Our target is a metal-sulfur cluster assembly factor from Verrucomicrobiota.

Target sequence: MIREEALWEALRRVVDPELGCNIVDLGLVYELECREDRVRVHMTTTNPGCPLEGVLVAGAQQALLSVPGVTEAEVIVVHDPPWHPGLVRPEGWSDLHARD

Starting minibinder sequence: SRRRRRLRRIRRIIIEVFMEIWRETGEASEEDFERFLRKLERKGVPPEIIRKFRKLFKEYKEKYGDSESPKSFFHLLLLVVFKILRFLRKRAQ

Predicted structure:
Amino acid sequence: MIREEALWEALRRVVDPELGCNIVDLGLVYELECREDRVRVHMTTTNPGCPLEGVLVAGAQQALLSVPGVTEAEVIVVHDPPWHPGLVRPEGWSDLHARD
Amino acid sequence: SRRRRRLRRIRRIIIEVFMEIWRETGEASEEDFERFLRKLERKGVPPEIIRKFRKLFKEYKEKYGDSESPKSFFHLLLLVVFKILRFLRKRAQ
Repeated sequence: MIREEALWEALRRVVDPELGCNIVDLGLVYELECREDRVRVHMTTTNPGCPLEGVLVAGAQQALLSVPGVTEAEVIVVHDPPWHPGLVRPEGWSDLHARD
Repeated sequence: SRRRRRLRRIRRIIIEVFMEIWRETGEASEEDFERFLRKLERKGVPPEIIRKFRKLFKEYKEKYGDSESPKSFFHLLLLVVFKILRFLRKRAQ
């Protein structure tokens, strides 16, 4: 049985190379579905048509496949609704979790 | 450390002002960038950080502004903001 939390943890390892922040904390992951051993993700990018889309898709797919029990992972890029910075989670700004 | 706390405060100011500007505007303009910087200055962000914003924004405008898929003002500002936040995070370490 695949743990949904493990899928989210894996996706947090995927970093947007322009912004230096993981795709979950940037609010780029719109949907995550898991049925048996198959996972489907709908995600976006901060700039449609960016050459880095392929890098992010490949990274997300590889991260999902690293989760025990996952045999197939489909990553679908969508641009509706358009991404905006209001979707960035507090953790995505990185300094909200910094402690003394 | 006191230095680490001060740098963390500066980063929080940058985020707060960036989100404020985004909520108030919907289009790219140089006026919005200058308003962003003036708000940072009023909140006590040091001049060297303000200069770094100006330098990086100019560099990113030149790098991305002439492509067939030019980045919007907000995307350029977003790139600069994240770059400076990472810079300040590293200096706090």

Every structure here is predicted, and every verdict on binding is computed from those structures rather than measured.

## Trial 1: The first helix

With Arg5Ile/Met19His applied, binding is presumably reduced relative to the reference, our best design so far, which for now is the starting one. Binder position 5 makes no lasting contact either way. Met19, also in helix 1, lies against the target's Pro85 and Trp93, whereas histidine keeps only Trp93. A polar ring may suit this greasy patch less well. We keep the starting design.

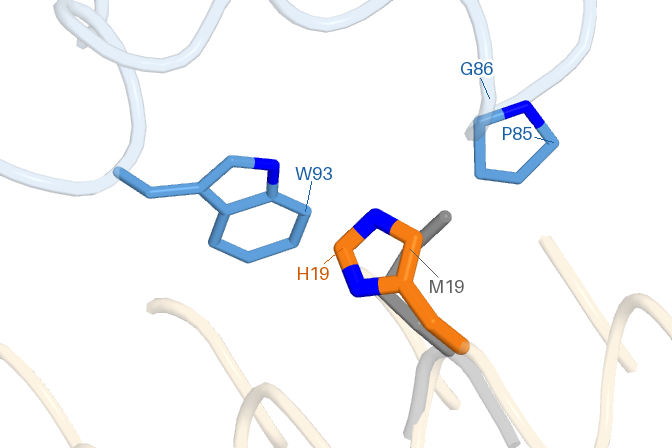
Met19His near target Pro85, Gly86 and Trp93, with the old side chain gray, the new one orange and target residues blue. Each close-up shows one of several predicted models, with close polar atoms joined by dashes; only those that persist from model to model count as bonds in the text.

## Trial 2: Helices 1 and 4

In our computational screen, Arg12Met/Met19Ile/Leu78Phe/Arg89His is predicted to weaken binding sharply. The complex cannot be placed reliably, so we can read only the old contacts. Besides Met19, the binder gives up Leu78, which rests on target Leu19 and Trp83 from helix 4. Phenylalanine might crowd that spot, but we cannot single it out.

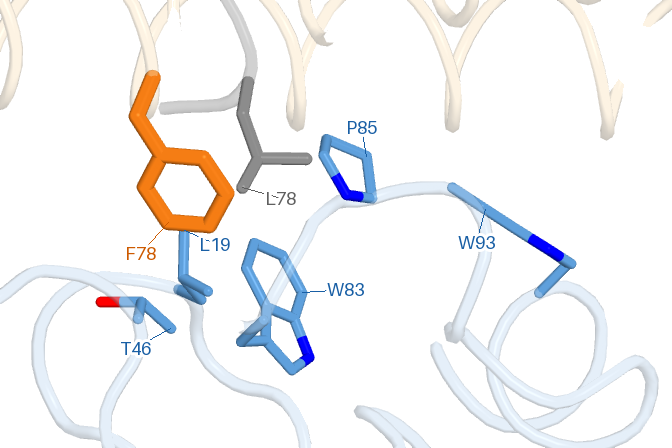
Leu78Phe beside target Leu19, Thr46, Trp83, Pro85 and Trp93.

## Trial 3: Proline and glutamine

As a result of Ile15Pro/His75Gln, predicted affinity is gained. Proline preserves the contact with target Trp93, although it usually strains a helix. His75 hydrogen-bonds to target Thr46 and touches Asn47; glutamine stays against Asn47 and bonds to the Thr46 backbone. Elsewhere, binder Arg86 picks up target Leu96, while binder Trp22 leaves Gly86. The flexible amide may fit this polar loop better, though the credit belongs to the pair. This becomes the reference.

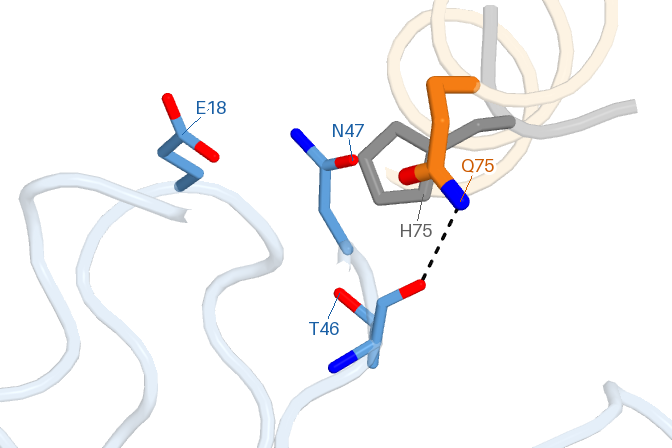
His75Gln with target Glu18, Thr46 and Asn47.

## Trial 4: Along helix 4

We set Val81Met/Arg89Gln against the reference, and its predicted binding is far inferior. No dependable pose emerges. Binder Val81 only grazes target Trp93, but Arg89 lies along target Leu96 and hydrogen-bonds to its backbone. Glutamine is shorter and uncharged, so it may fail to stand in for arginine.

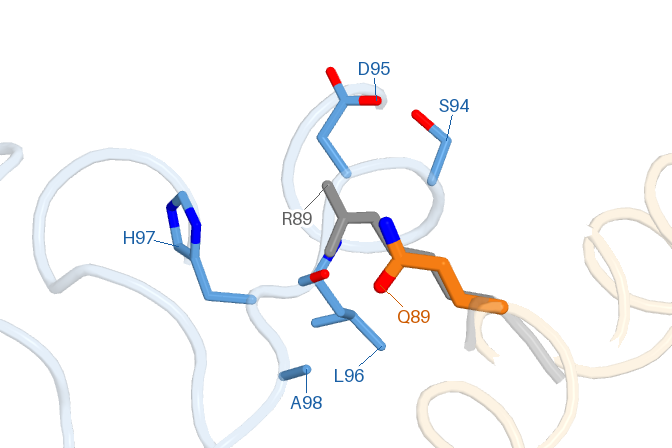
Arg89Gln, with the variant laid onto the earlier design's pose, near target Ser94 through Ala98.

## Trial 5: Four hydrophobic positions

Phe18Thr/Phe74Trp/Leu78Asp/Leu79Phe versus the reference: a large predicted advantage to the reference. The variant's position on the target is uncertain. In the reference, binder Phe18 covers target Pro85 and Trp93, Phe74 meets Pro85, and Leu79 meets Glu18. Shrinking Phe18 and putting a charge where Leu78 touches nonpolar side chains could both be costly.

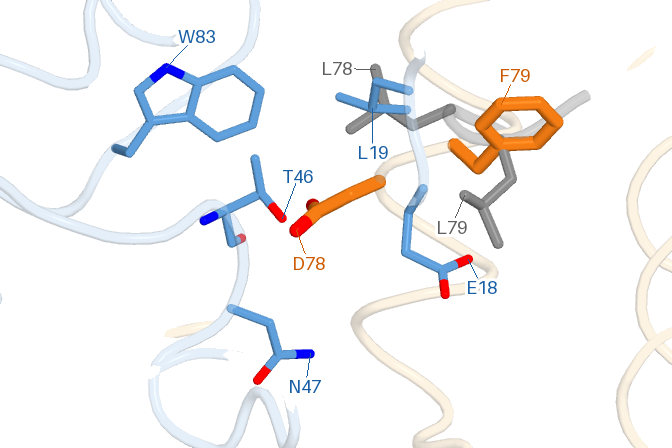
Leu78Asp and Leu79Phe among target Glu18, Leu19, Thr46, Asn47 and Trp83.

## Trial 6: Four polar positions

With Lys71Leu/Gln75Met/Arg86Val/Lys90Arg, the binder likely ranks far below the reference. The model settles on no trustworthy complex. The new side chains cannot reproduce the salt bridge from the binder's loop residue Lys71 to target Glu18, or the hydrogen bonds from Gln75 and Arg86 to the backbone of target Thr46 and Leu19. Losing these anchors is a plausible cause.

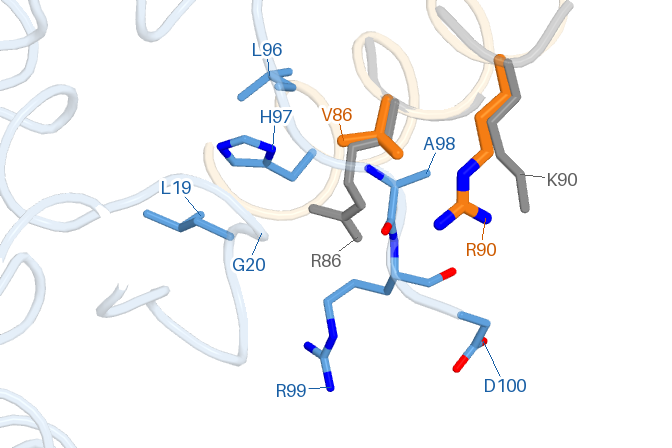
Arg86Val and Lys90Arg, with the variant laid onto the earlier design's pose, near target Leu19, Gly20 and Leu96 through Asp100.

## Trial 7: Positions 78 and 89

With Leu78Met/Arg89Glu applied, binding is presumably much reduced. We get no credible pose to inspect. Methionine keeps binder position 78 hydrophobic but changes its shape. Glutamate reverses the charge at 89, cannot donate arginine's hydrogen bond to target Leu96, and may be repelled by the acidic residues in that stretch of the target.

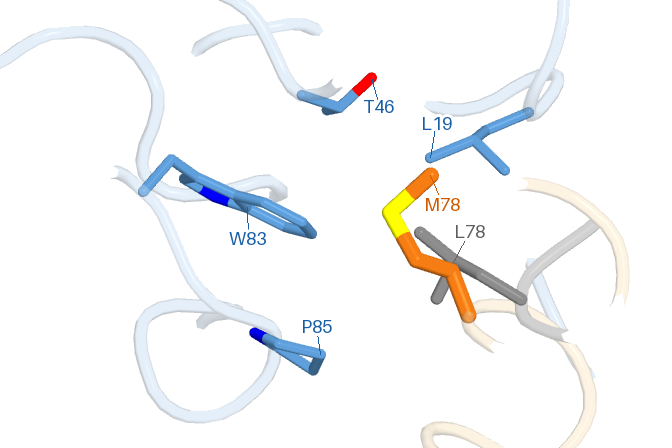
Leu78Met beside target Leu19, Thr46, Trp83 and Pro85.

## Trial 8: Both helices and a loop

Our screen predicts that Met19Ala/Lys71Met/Phe74Met/Val81Ser weakens binding greatly. Binder Ala19 no longer reaches target Pro85, and Met71 merely brushes Glu18 where lysine formed a salt bridge. Met74 retains Pro85, and Ser81 meets Trp93. Binder Leu78 and Trp22 gain contacts, while Gln75, Leu79 and Arg89 shed some. The extra packing apparently cannot offset the losses.

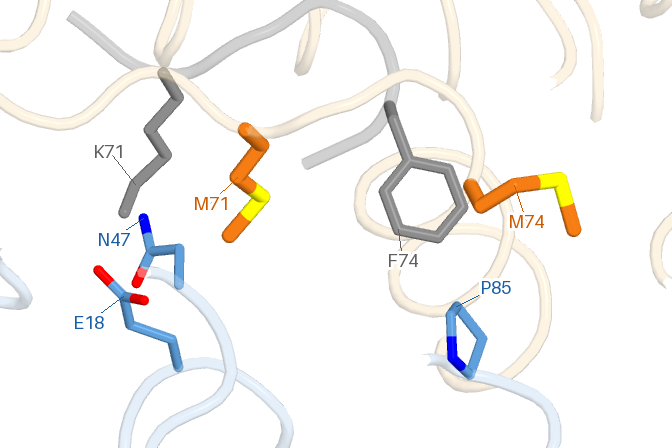
Phe74Met and Lys71Met with target Glu18, Asn47 and Pro85.

## Trial 9: Smaller side chains

As a result of Arg11Val/Met19Ala/Tyr64Phe/Lys71Gly, much predicted affinity is lost. The binding arrangement is unresolved. Binder Tyr64, in helix 3, hardly reaches target Glu18, but Arg11 hydrogen-bonds to the backbone of target Ser94, which a valine side chain cannot do. As in trial 8, Met19 and Lys71 go together, so their effects remain entangled.

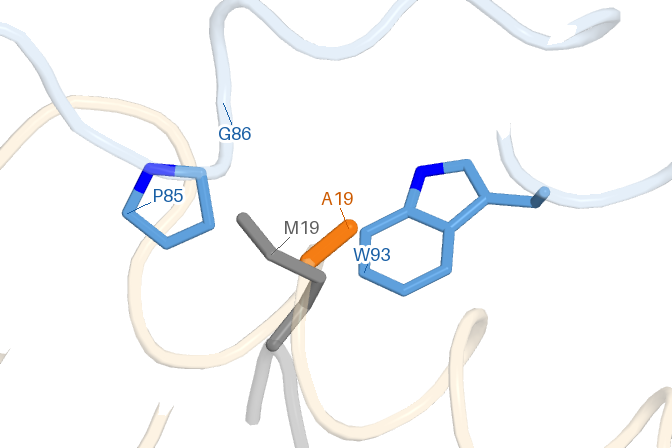
Met19Ala near target Pro85, Gly86 and Trp93.

## Trial 10: Moving an arginine

Set against the reference, Tyr64Arg/Arg86Phe is found far inferior in modelled binding. Its pose is too uncertain to interpret. Binder Arg86 bonds to the backbone of target Leu19 and lies against Gly20 and Leu96. Phenylalanine offers bulk without a hydrogen-bond donor, and an arginine at peripheral position 64 seemingly does not compensate.

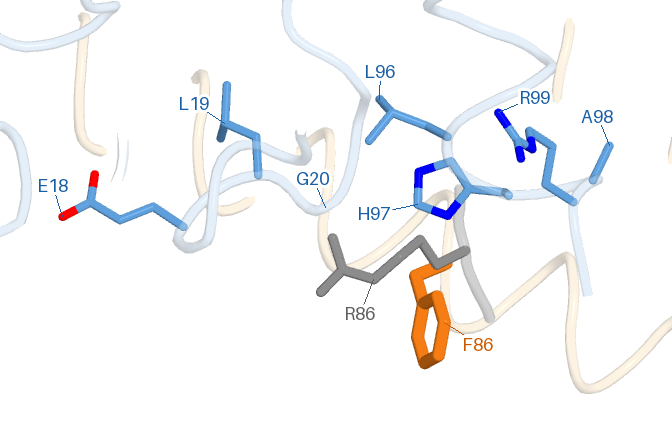
Arg86Phe beside target Glu18 through Gly20 and Leu96 through Arg99.

## Trial 11: One turn apart

Gln75Gly/Leu79Ile versus the reference: the predicted advantage goes to the reference. Binder Ile79 adds target Leu19 to its contact with Glu18, and binder Tyr64 gains a hydrogen bond to Glu18. Glycine, however, abandons target Thr46 and Asn47 and may loosen helix 4, which could outweigh those gains.

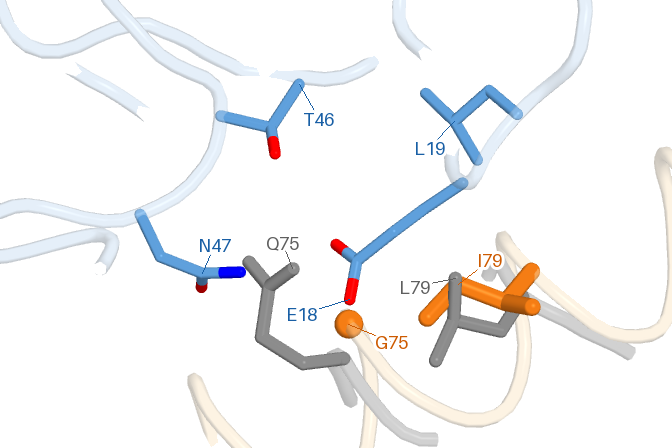
Leu79Ile and Gln75Gly with target Glu18, Leu19, Thr46 and Asn47.

## Trial 12: Redistributing bulk

With Phe18Ser/Phe74Ile/Leu78Trp/Arg89Ser, the binder likely ranks well below the reference, by a wide margin. No convincing complex forms in the model. Serine is probably too small to replace binder Phe18 over target Pro85 and Trp93, or Arg89 at target Leu96. Tryptophan may also overfill the space Leu78 occupies. Any of these could contribute.

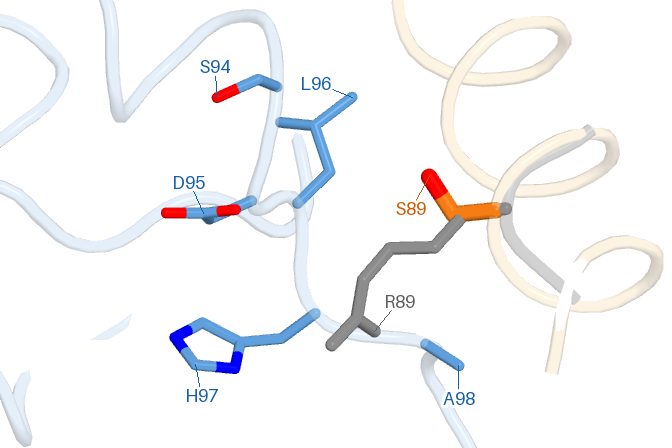
Arg89Ser, with the variant laid onto the earlier design's pose, near target Ser94 through Ala98.

## Trial 13: Tyrosine and glutamine

With Leu79Tyr/Arg86Gln applied, binding is presumably reduced. Binder Tyr79 touches target Leu19 as well as Glu18. Gln86 preserves the hydrogen bond to the target's Leu19 backbone but gives up Gly20 and Leu96. Arginine's length or charge may therefore matter beyond that bond, though the tyrosine could also be responsible.

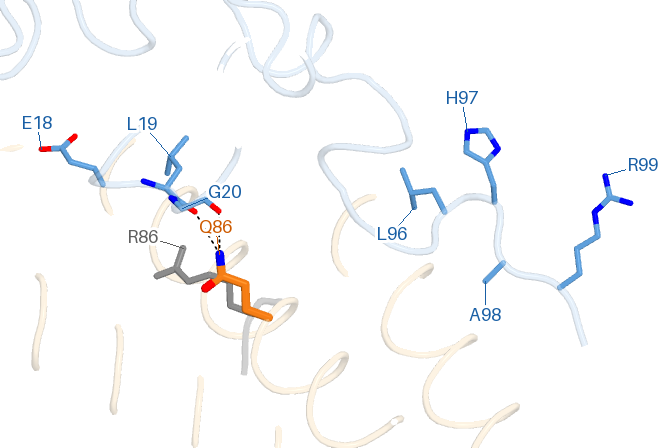
Arg86Gln beside target Glu18 through Gly20 and Leu96 through Arg99.

## Trial 14: Exchanging leucine and methionine

In our screen, Met19Leu/Leu79Met is predicted to strengthen binding. Binder Met19 touches only target Pro85 in the reference, while leucine reaches Trp93 too. Met79 extends to target Leu19 alongside Glu18, but isoleucine and tyrosine did that in weaker variants, so this contact alone guarantees nothing.

Nearby, binder Gln75 trades its backbone bond for hydrogen bonds to target Glu18 and Thr46, and Arg89 gains a salt bridge with target Asp95. The pair may seat both helices better while keeping their polar anchors. We carry it forward as the reference.

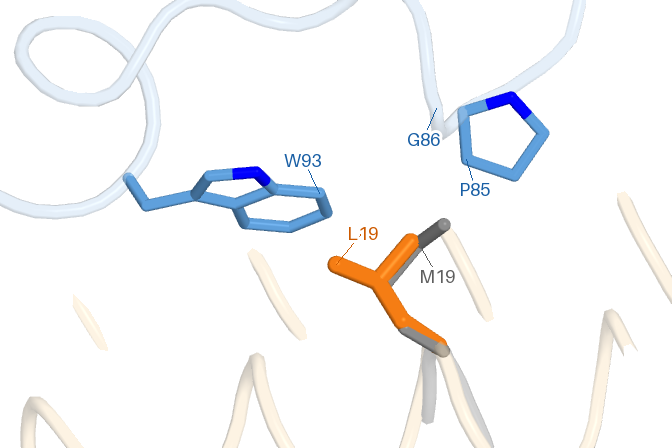
Met19Leu near target Pro85, Gly86 and Trp93.

## Trial 15: Alanines and an aspartate

As a result of Arg11Ala/Pro15Ala/Phe74Leu/Arg86Asp, a great deal of predicted affinity is lost. The binder adopts a different pose. Position 15 leaves target Trp93 for Pro51 and Leu52, with Ala11 just skimming Leu52. Binder Leu74 and Asp86 hold no stable contact, so their links to target Pro85 and the Leu19 backbone are gone. Too little may remain to hold the original orientation.

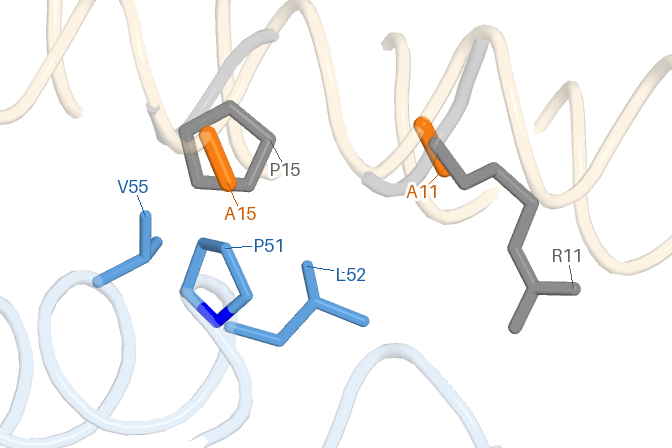
Pro15Ala and Arg11Ala, with the old binder laid onto the new pose, near target Pro51, Leu52 and Val55.

## Trial 16: Rearranging positive charge

We compare Lys39Arg/Gln75Arg/Lys90Arg/Arg91Ala with the reference and find its modelled binding inferior. Binder Arg75 forms salt bridges with target Asp16 and Glu18 and keeps a hydrogen bond to Thr46, though it leaves Asn47. Arg90 gains a salt bridge with target Asp100, while positions 39 and 91 stay off the interface. These attractive-looking contacts do not explain the outcome.

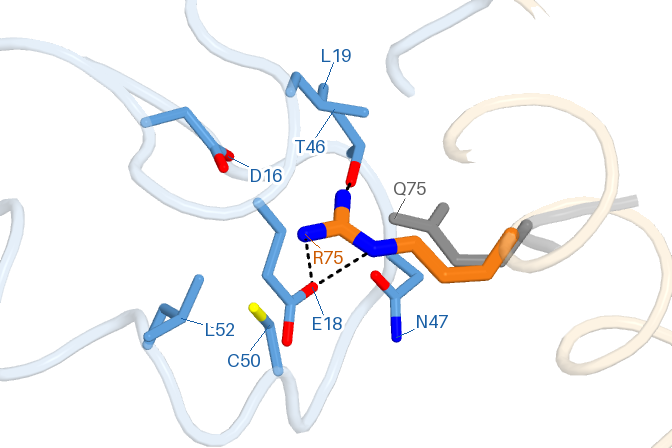
Gln75Arg among target Asp16, Glu18, Leu19, Thr46, Asn47, Cys50 and Leu52.

## Trial 17: Around the rim

Lys39Arg/Glu68Asp/Phe74Gln/Val81Ile versus the reference: the predicted advantage goes to the variant. Binder positions 39, in helix 2, and 68, in a loop, remain clear of the target. Gln74 keeps phenylalanine's contact with target Pro85, so an aromatic ring is not required, and Ile81, like valine, only grazes Trp93.

Binder Trp22 regains target Gly86, Leu78 trades target Leu19 for Trp93, and Gln75 leaves Asn47. A subtle reseating may be responsible, but no substitution is isolated. All four enter the reference.

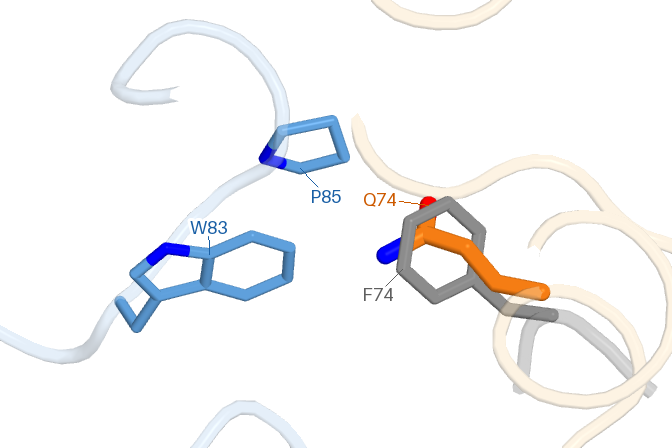
Phe74Gln beside target Trp83 and Pro85.

## Trial 18: Positions 15 and 75

With Pro15Ile/Gln75Tyr, the binder likely ranks far below the reference. Restored Ile15 still touches target Trp93. Tyr75 hydrogen-bonds to target Glu18 and leans on Leu19 and Thr46, but loses the hydrogen bond to Thr46. Binder Arg11 and Leu78 gain contacts, while binder Leu19, Trp22 and Gln74 lose target Trp93, Gly86 and Pro85, respectively. The larger ring may shift the binder off that patch, although removing proline could also matter.

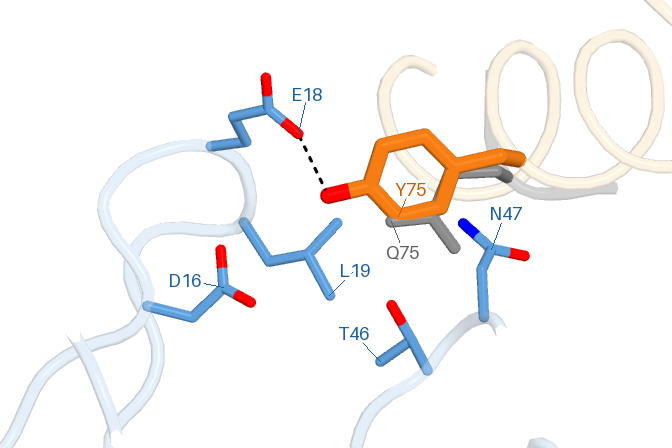
Gln75Tyr among target Asp16, Glu18, Leu19, Thr46 and Asn47.

## What the target wants

The best design overall comes from trial 17. It carries Ile15Pro/Met19Leu/Lys39Arg/Glu68Asp/Phe74Gln/His75Gln/Leu79Met/Val81Ile, has a confidently modelled interface, and is predicted to bind far better than the start.

Final sequence: SRRRRRLRRIRRIIPEVFLEIWRETGEASEEDFERFLRRLERKGVPPEIIRKFRKLFKEYKEKYGDSDSPKSFQQLLLMVIFKILRFLRKRAQ

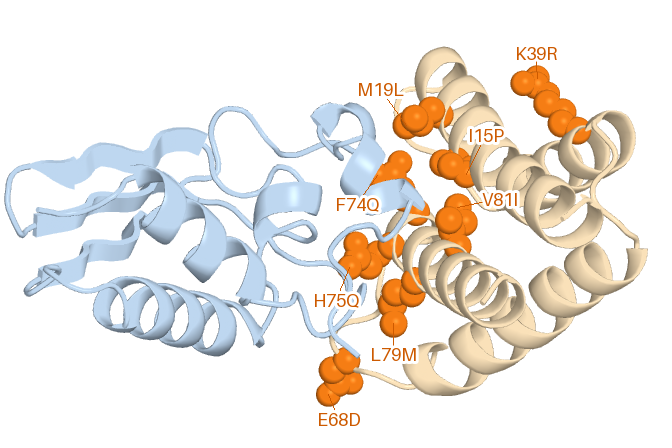
The whole final complex, with the target pale blue, the binder pale orange and the side chains that differ from the start as orange spheres.

Because substitutions always came in groups, each preference here is an inference. The predictions favor nonpolar cover for the target's Pro85 and Trp93, supplied in helix 1 by Pro15, Phe18, Leu19 and Trp22. From helix 4, Leu78, Phe82 and Leu85 also meet Trp93, while Met79 and Phe82 cover the target's Leu19. Trp22, Phe82 and Leu85 were never varied, so their case rests on contacts alone.

Around this core, the predictions favor specific polar partners: binder Lys71 for target Glu18, Gln75 for Glu18 and Thr46, Arg11 and Arg86 for the backbone of target Ser94 and Leu19, and Arg89 for Asp95 and Asp100. Binder position 74 accepts glutamine against target Pro85.

They disfavor small side chains at binder positions 18 and 19, and every variant replacing Lys71, Leu78, Arg86 or Arg89 ranks lower, as does every variant replacing Gln75. Extra salt bridges or aromatic bulk are no shortcut: what the predictions favor is a close-fitting hydrophobic core with its polar anchors intact.